Reading a nanobody interface on Pseudomonas Rap1a

The target is a Pseudomonas protein containing a Rap1a immunity protein domain. The site mixes helices and loops, setting hydrophobic side chains among charged ones and exposed backbone. A binder must cover the greasy parts while satisfying the polar groups beside them. Nothing here is measured: every structure and effect is a computed prediction.

Target sequence: MIKRIGLIALVSLLSCGQALADGHNLLMACKMIGQKIPTDDYSAFESGLCIGLVQGVRQTLVAYADLLPKEQRICVSPAVNNKDSVRIVVNYLEAHPNQLYLPETTLAIQAHREAFFCK

Starting nanobody: QVKLQQSGGGLVQPGGSLRLSCAASESLSNIIFMGWYRQAPGNQRELVATINSKGSTFYADSVKGRFTISRDNAKNTVYLQMNNLEPGDTAVYYCNLFISVSSSSGADYWGQGTQVTVSS

Co-folded model of the target and the binder:
């Protein structure tokens, strides 16, 4: 009984990203970019969410770098455009399929830190 | 000031291989990442491959499985091994180093560019 309740709560905690969009959602939305012109508002909406999330995470990490521990800061070259950033995030998600249950923002942050950490 | 010298381009037939090199003028312990970009006439520059200080790599979808980025820290050199080349790989290739300037910023350094031409 207690373990069953704890398992349900643990599964819900492990699935916290399903109450919030998770890595599966981020991967599907971001891989759609550059494929074809969406034929409905939902496909266009999902593409916009991908670009907006990726850029928003990047800009927030840069804007608040001084409030972050050194190892959590990112340094991103202006030569890396939005399309490149999306492809870098997709590459990270595809390399970590067992982490896709995590929230999409957590995974976007991890992807940026992996690619662009400051030394 | 860091200077980058590129070498290794040229003309090759489809299916052939080339290795691009990019040597930095000094030891670079503060590199955030190194990369290769390419630009074909009439197109925007595109990112081809990167490698960071931890050795993690990224490849554009169009080159994944055919191109390999690597680095030799002792020689301050980054390489791009290009196998199974296609006409679509024809471009000027630029190496790039992004170097830490402060705890939250960096600076880009670019090589002079190397022409790669894939044609029969």
């Amino acid at each position: 009984m207690i373990k069953r309740i704890g398992l349900i709560a643990l599964v819900s905690l492990l699935s916290c990203g399903q109450a919030l969009a998770d890595g599966h959602n981020l991967l599907m939305a971001c891989k759609m970019i550059g494929q074809k012109i969406p034929t409905d508002d939902y496909s266009a909406f999902e593409s916009g969410l991908c670009i907006g999330l990726v850029q928003g995470v990047r800009q927030t990490l840069v804007a608040y770098a001084d409030l972050l521990p050194k190892e959590q800061r990112i340094c991103v070259s202006p030569a890396v455009n939005n399309k490149d950033s999306v492809r870098i995030v997709v590459n990270y998600l595809e390399a970590h399929p067992n982490q896709l249950y995590l929230p999409e923002t957590t995974l976007a942050i991890q992807a940026h830190r992996e690619a662009f950490f400051c030394k | 000031q860091v200077k980058l010298q590129q070498s290794g381009g040229g003309l090759v037939q489809p299916g052939g291989s080339l290795r691009l090199s990019c040597a930095a003028s000094e030891s670079l312990s503060n590199i955030i990442f190194m990369g290769w970009y390419r630009q074909a006439p009439g197109n925007q520059r595109e990112l081809v491959a990167t490698i960071n200080s931890k050795g993690s790599t990224f490849y554009a979808d169009s080159v994944k499985g055919r191109f390999t980025i690597s680095r030799d820290n002792a020689k301050n050199t980054v390489y791009l091994q290009m196998n199974n080349l296609e006409p679509g790989d024809t471009a000027v290739y630029y190496c790039n180093l992004f170097i830490s300037v402060s705890s939250s910023s960096g600076a880009d350094y670019w090589g002079q560019g190397t022409q790669v031409t894939v044609s029969s």

Numbering is sequential along each chain, not by an antibody scheme. Initially, the binder's Ile32, Phe33 and Phe98 cover target Cys75, Val76, Ser77 and Phe116, while its Phe58 rests on target Arg87, Ile88 and Asn91. All mutations are in the binder, and each mutant is compared with the baseline, the best design so far.

Q: Is p.Ser53Glu with p.Ser103Tyr a predicted gain, loss or neutral change for binding?

A: A large predicted loss. In CDR2, Ser53 only grazes target Phe117 and Lys119, while Ser103 in CDR3 hydrogen-bonds to target Arg73. The mutant has no reliable pose. Added charge at 53 or bulk at 103 could be responsible.

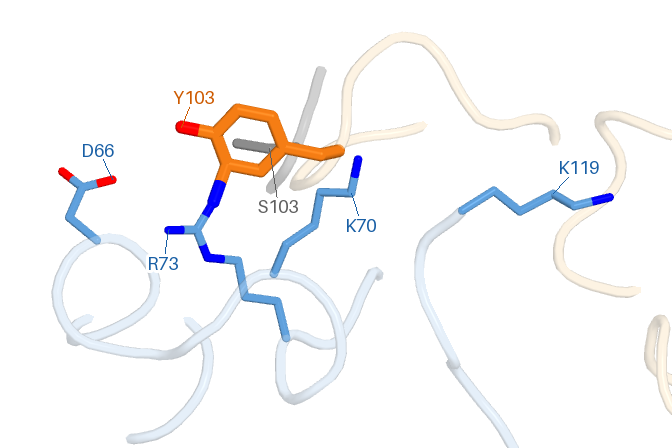
Mutation p.Ser103Tyr near target Asp66, Lys70, Arg73 and Lys119, with the old side chain gray, the new one orange and target residues blue. Here and below, any dashes link polar atoms that lie close in one sampled model; the text goes by what most predictions agree on, which may be fewer bonds.

Q: Relative to the baseline, would p.Ser53Val be expected to raise or lower binding?

A: Neither, most likely. Valine turns serine's glancing contact into packing against target Phe117 and Lys119. A small hydrophobic group apparently fits but brings no clear benefit, so serine stays.

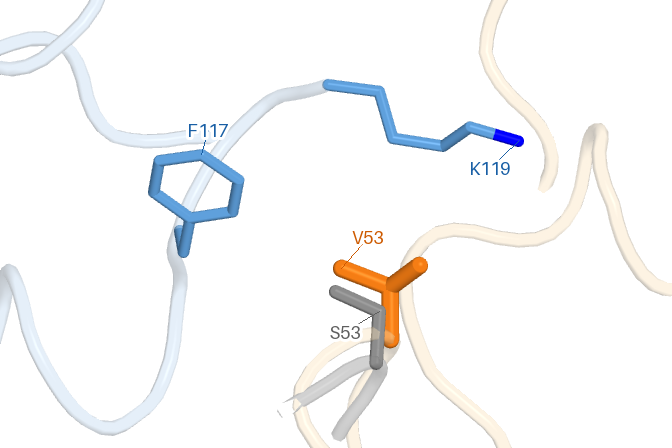
Mutation p.Ser53Val beside target Phe117 and Lys119.

Q: In short, what is the expected effect of p.Ile99Gly on binding?

A: It is expected to diminish binding greatly. Ile99 in CDR3 has no lasting contact with the target, so contacts do not explain why the mutant cannot be placed with confidence. Glycine may loosen the loop that presents neighboring Phe98.

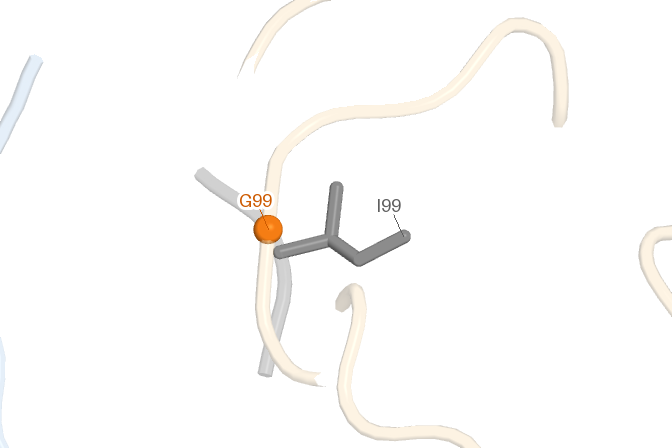
Mutation p.Ile99Gly laid onto the earlier pose, with no target residue close enough to draw.

Q: Does p.Ser104Val make a better or a worse predicted binder?

A: Neither; it stays comparable. Ser104 in CDR3 skims target Ala65, Ile74 and Cys75, and valine settles against Ala65. This small hydrophobic contact seems to add little, and the mutation is not kept.

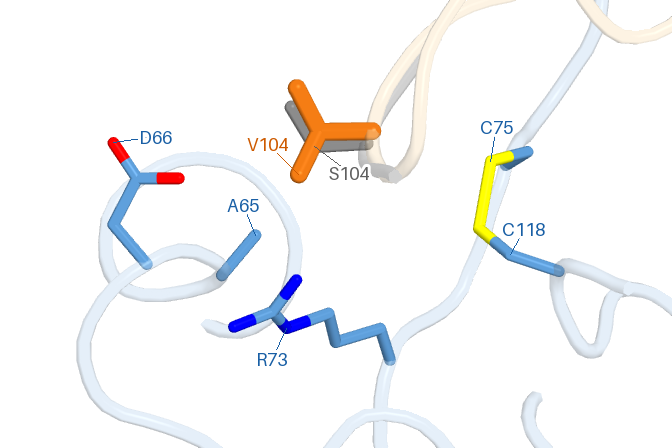
Mutation p.Ser104Val near target Ala65, Asp66, Arg73, Cys75 and Cys118.

Q: Does p.Lys54Met with p.Ser104Phe tend to improve or spoil predicted binding?

A: It spoils it badly in the model. Lys54 in CDR2 lies against target Phe117, and Ser104 is only lightly engaged. No dependable pose emerges. Methionine removes a positive charge and phenylalanine is much larger than the tolerated valine, but their effects cannot be separated.

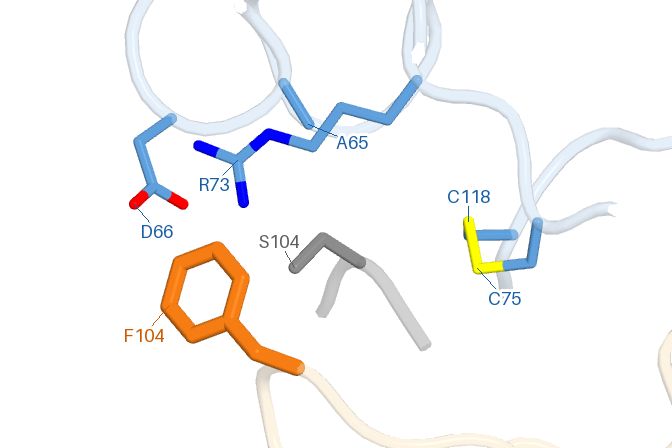
Mutation p.Ser104Phe laid onto the earlier pose near target Ala65, Asp66, Arg73, Cys75 and Cys118.

Q: Would you label p.Ser29Phe a gain, a loss or neutral for predicted binding?

A: A predicted loss. Ser29 in CDR1 hydrogen-bonds through its backbone to target Lys119, and the mutant's placement is uncertain. Phenylalanine retains those backbone groups, so its ring may instead disturb the loop's shape.

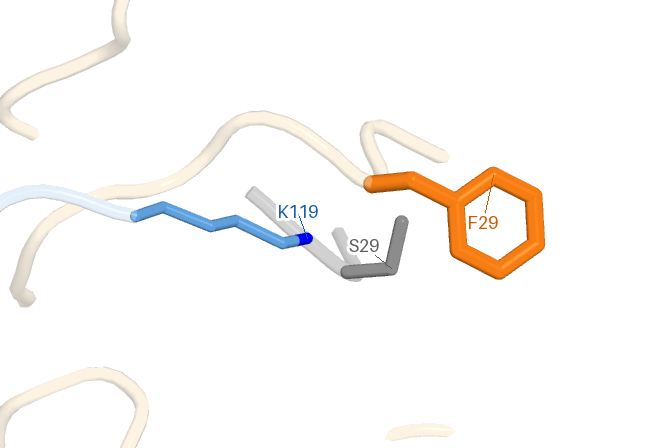
Mutation p.Ser29Phe beside target Lys119.

Q: Would p.Asn52Ile with p.Ser105Tyr be expected to raise or lower binding?

A: Lower it sharply, most likely. Asn52 in CDR2 hydrogen-bonds to the backbone of target Glu114, and Ser105 in CDR3 brushes target Cys75. The mutant yields no trustworthy pose. Isoleucine's branch near the backbone or tyrosine's bulk may fit poorly; neither is tested alone.

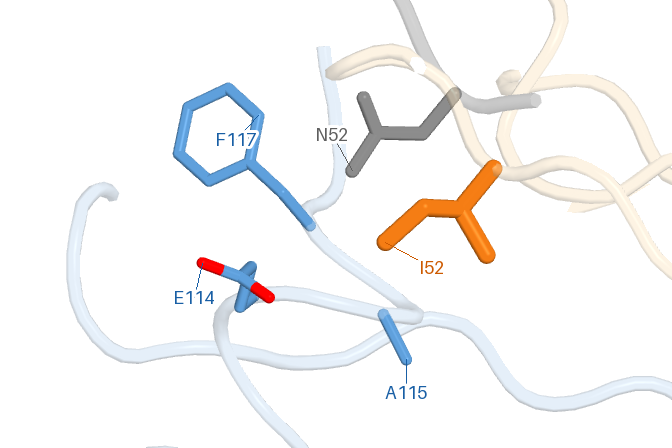
Mutation p.Asn52Ile near target Glu114, Ala115 and Phe117.

Q: Briefly, what effect on binding is expected from p.Ser53Pro?

A: A steep decline is expected. Serine's light contact with target Phe117 and Lys119 gives way to an unresolved pose. Since similarly sized valine is tolerated, proline's constrained backbone and missing amide hydrogen are plausible causes.

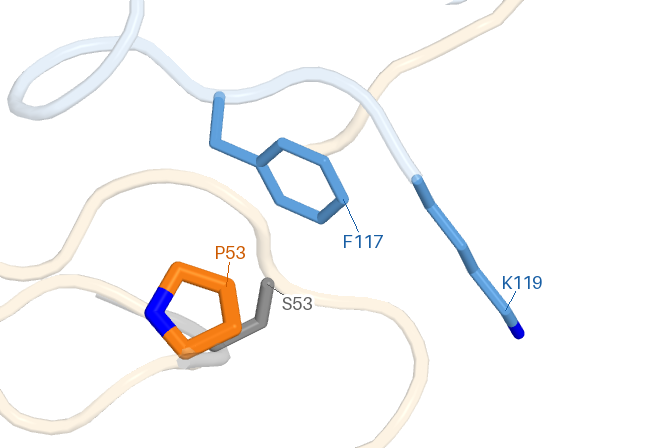
Mutation p.Ser53Pro beside target Phe117 and Lys119.

Q: Is the binder predicted to be better or worse with p.Asn30Trp?

A: Much worse, by prediction. Asn30 in CDR1 just reaches target Lys119, and with tryptophan the complex has no convincing arrangement. So slight a contact explains little, though the large ring may crowd the loop.

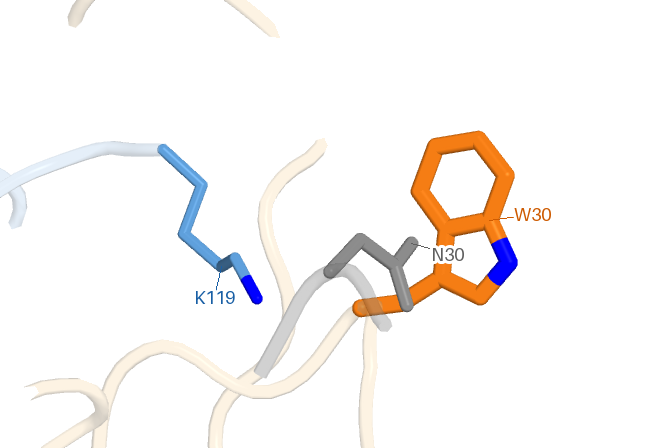
Mutation p.Asn30Trp beside target Lys119.

Q: Is p.Asp108Glu likely to improve or spoil binding in the model?

A: It severely spoils predicted binding. Asp108 in CDR3 hydrogen-bonds to target Ser77. Glutamate keeps the charge but adds a methylene, and no reliable pose remains, suggesting that the carboxylate's exact reach matters.

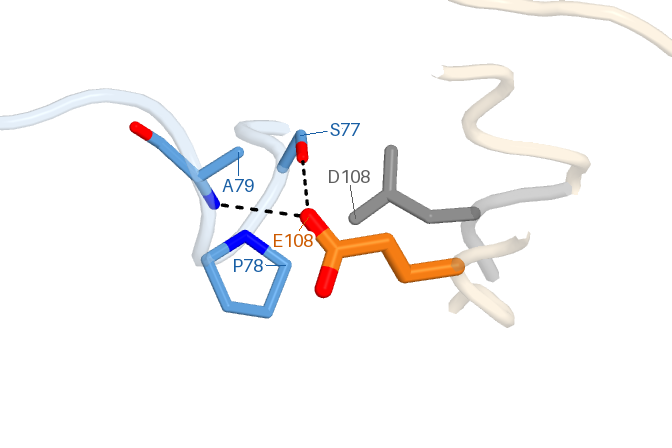
Mutation p.Asp108Glu near target Ser77, Pro78 and Ala79.

Q: For predicted binding, is p.Lys54Arg a gain, a loss or neutral?

A: A predicted gain. Both side chains rest on target Phe117, so the contact partner alone does not explain it. Arginine keeps the positive charge, and its flat guanidinium group may suit an aromatic ring better. Arg54 joins the baseline.

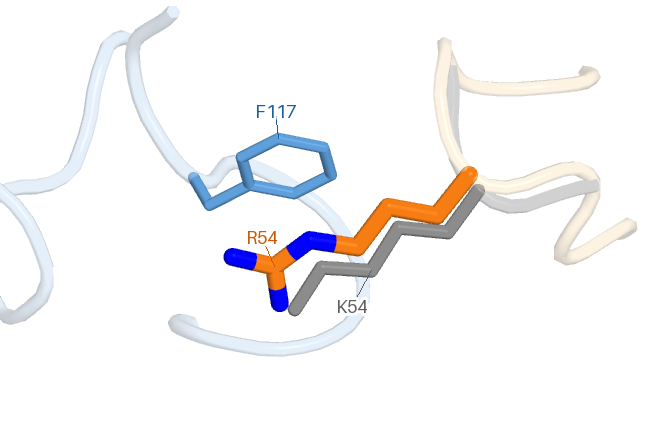
Mutation p.Lys54Arg beside target Phe117.

Q: Against this baseline, would p.Ser56Thr be expected to raise or lower binding?

A: Neither; binding is predicted to stay about the same. In CDR2, threonine preserves serine's hydrogen bond to target Glu114 and also nestles against that residue. The extra methyl seems to matter little, and serine stays.

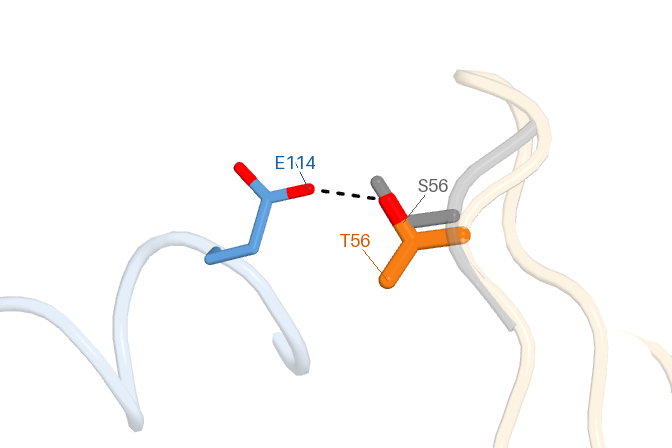
Mutation p.Ser56Thr beside target Glu114.

Q: What is the expected effect of p.Arg54Leu on binding?

A: It is expected to weaken binding greatly. Arginine lies against target Phe117, whereas the leucine mutant finds no credible pose. Together with the lysine and methionine results, this suggests that hydrophobicity is not enough and a long, positive side chain is preferred.

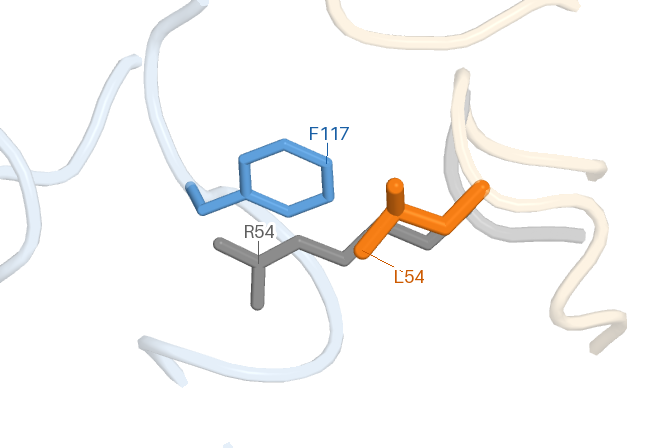
Mutation p.Arg54Leu laid onto the earlier pose beside target Phe117.

Q: Does p.Asp108Ser give a better or a worse predicted binder?

A: A far worse one in the model. Aspartate hydrogen-bonds to target Ser77, and with the shorter, neutral serine the pose is lost to uncertainty. As glutamate also fares badly, both length and charge may count here.

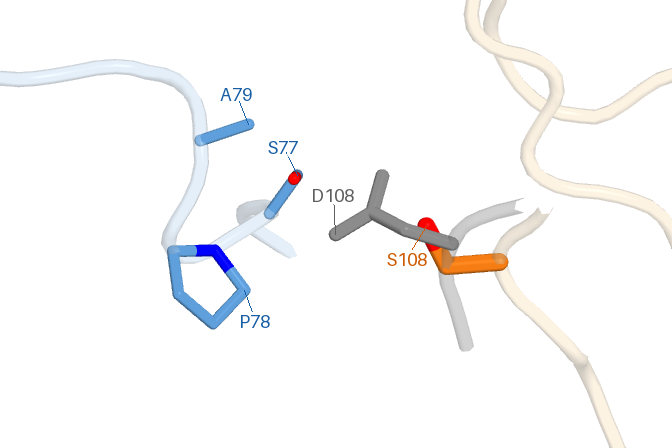
Mutation p.Asp108Ser laid onto the earlier pose near target Ser77, Pro78 and Ala79.

Q: Does p.Ser29Asp with p.Asn52Leu tend to improve or spoil predicted binding?

A: It improves predicted binding greatly, and both mutations join the baseline. Leu52 trades asparagine's hydrogen bond to the target Glu114 backbone for hydrophobic packing on target Ile88 and Ala115. Asp29 has no persistent target contact, and the backbone bond to target Lys119 now comes from binder Ile31.

Elsewhere, binder Ile32 gains contact with target Phe116 and binder Tyr37 bonds to the target Ala79 backbone, while binder Lys64 loses its bond to target Asn91. Leucine may fit where isoleucine does not, but that earlier mutant also carries Tyr105. Neither mutation here can be credited alone.

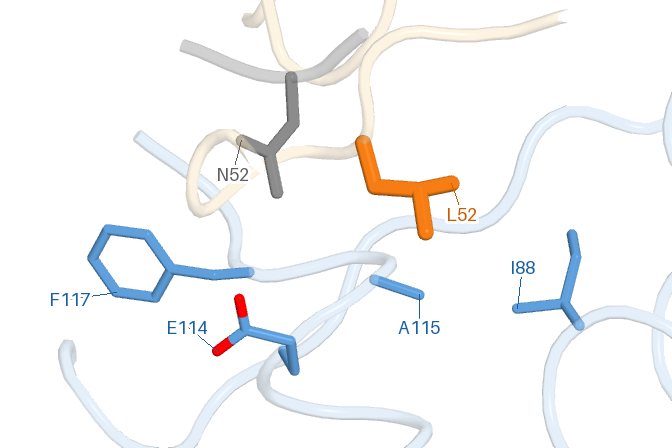
Mutation p.Asn52Leu near target Ile88, Glu114, Ala115 and Phe117.

Q: Is p.Ser53Trp a gain, a loss or neutral for predicted binding?

A: A large predicted loss. In this baseline, Ser53 is closely engaged: it makes a backbone-to-backbone hydrogen bond with target Ala115, packs against Phe116 and Phe117, and bonds to the Phe117 backbone and, through its own backbone, to Lys119. The mutant has no well-defined pose, probably because tryptophan is too large for this snug spot.

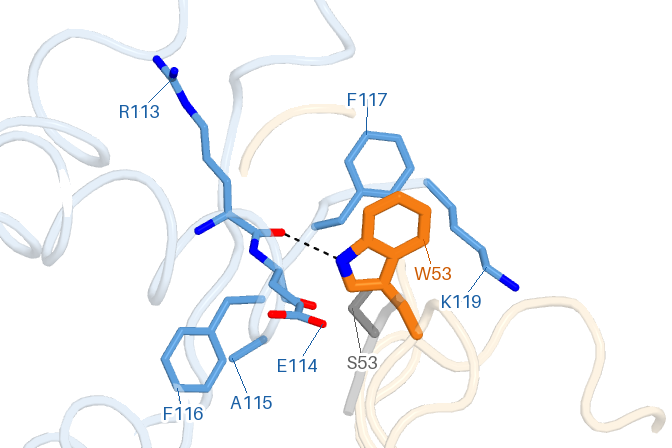
Mutation p.Ser53Trp near target Arg113, Glu114, Ala115, Phe116, Phe117 and Lys119.

The best design overall carries p.Ser29Asp, p.Asn52Leu and p.Lys54Arg. It is predicted to bind far better than the starting nanobody, though its modelled interface is only moderately confident.

Final sequence: QVKLQQSGGGLVQPGGSLRLSCAASESLDNIIFMGWYRQAPGNQRELVATILSRGSTFYADSVKGRFTISRDNAKNTVYLQMNNLEPGDTAVYYCNLFISVSSSSGADYWGQGTQVTVSS

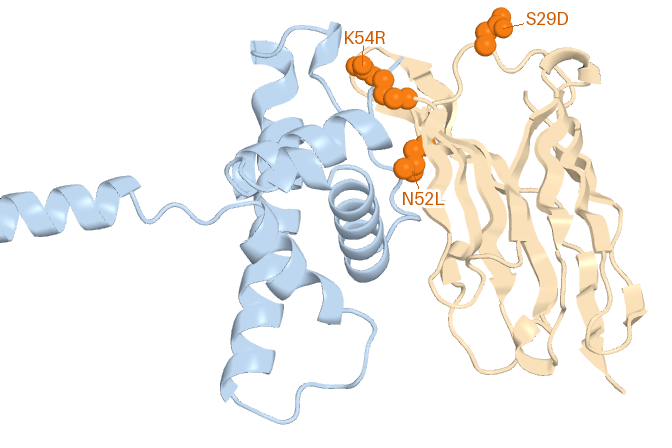
The final complex, with the target pale blue, the binder pale orange and side chains that differ from the start as orange spheres.

The predictions favor a CDR2 fitted closely to the target's C-terminal stretch, Glu114 to Lys119. That means a small residue at binder position 53 and a long, positive one at 54, where arginine covers target Phe117 and Glu114 and bonds to the Glu71 backbone. Leucine at 52, reaching target Ile88 and Ala115, is favored in combination with Asp29. At binder position 108, aspartate is the preferred partner for target Ser77.

Binder Ile32, Phe33 and Phe98 provide hydrophobic cover around target Cys75 to Ser77 and Phe116. Binder Tyr37 and Trp110 meet target Ala79, and binder Phe58 and Asp61 engage target Arg87 through packing and a salt bridge. These positions are never varied, so their support comes from modelled contacts alone.

The predictions argue against large aromatics at binder positions 29, 30 and 53, proline at 53, leucine at 54, glycine at 99, and glutamate or serine at 108. Small additions of packing at 53, 56 or 104 are tolerated but bring no clear predicted gain.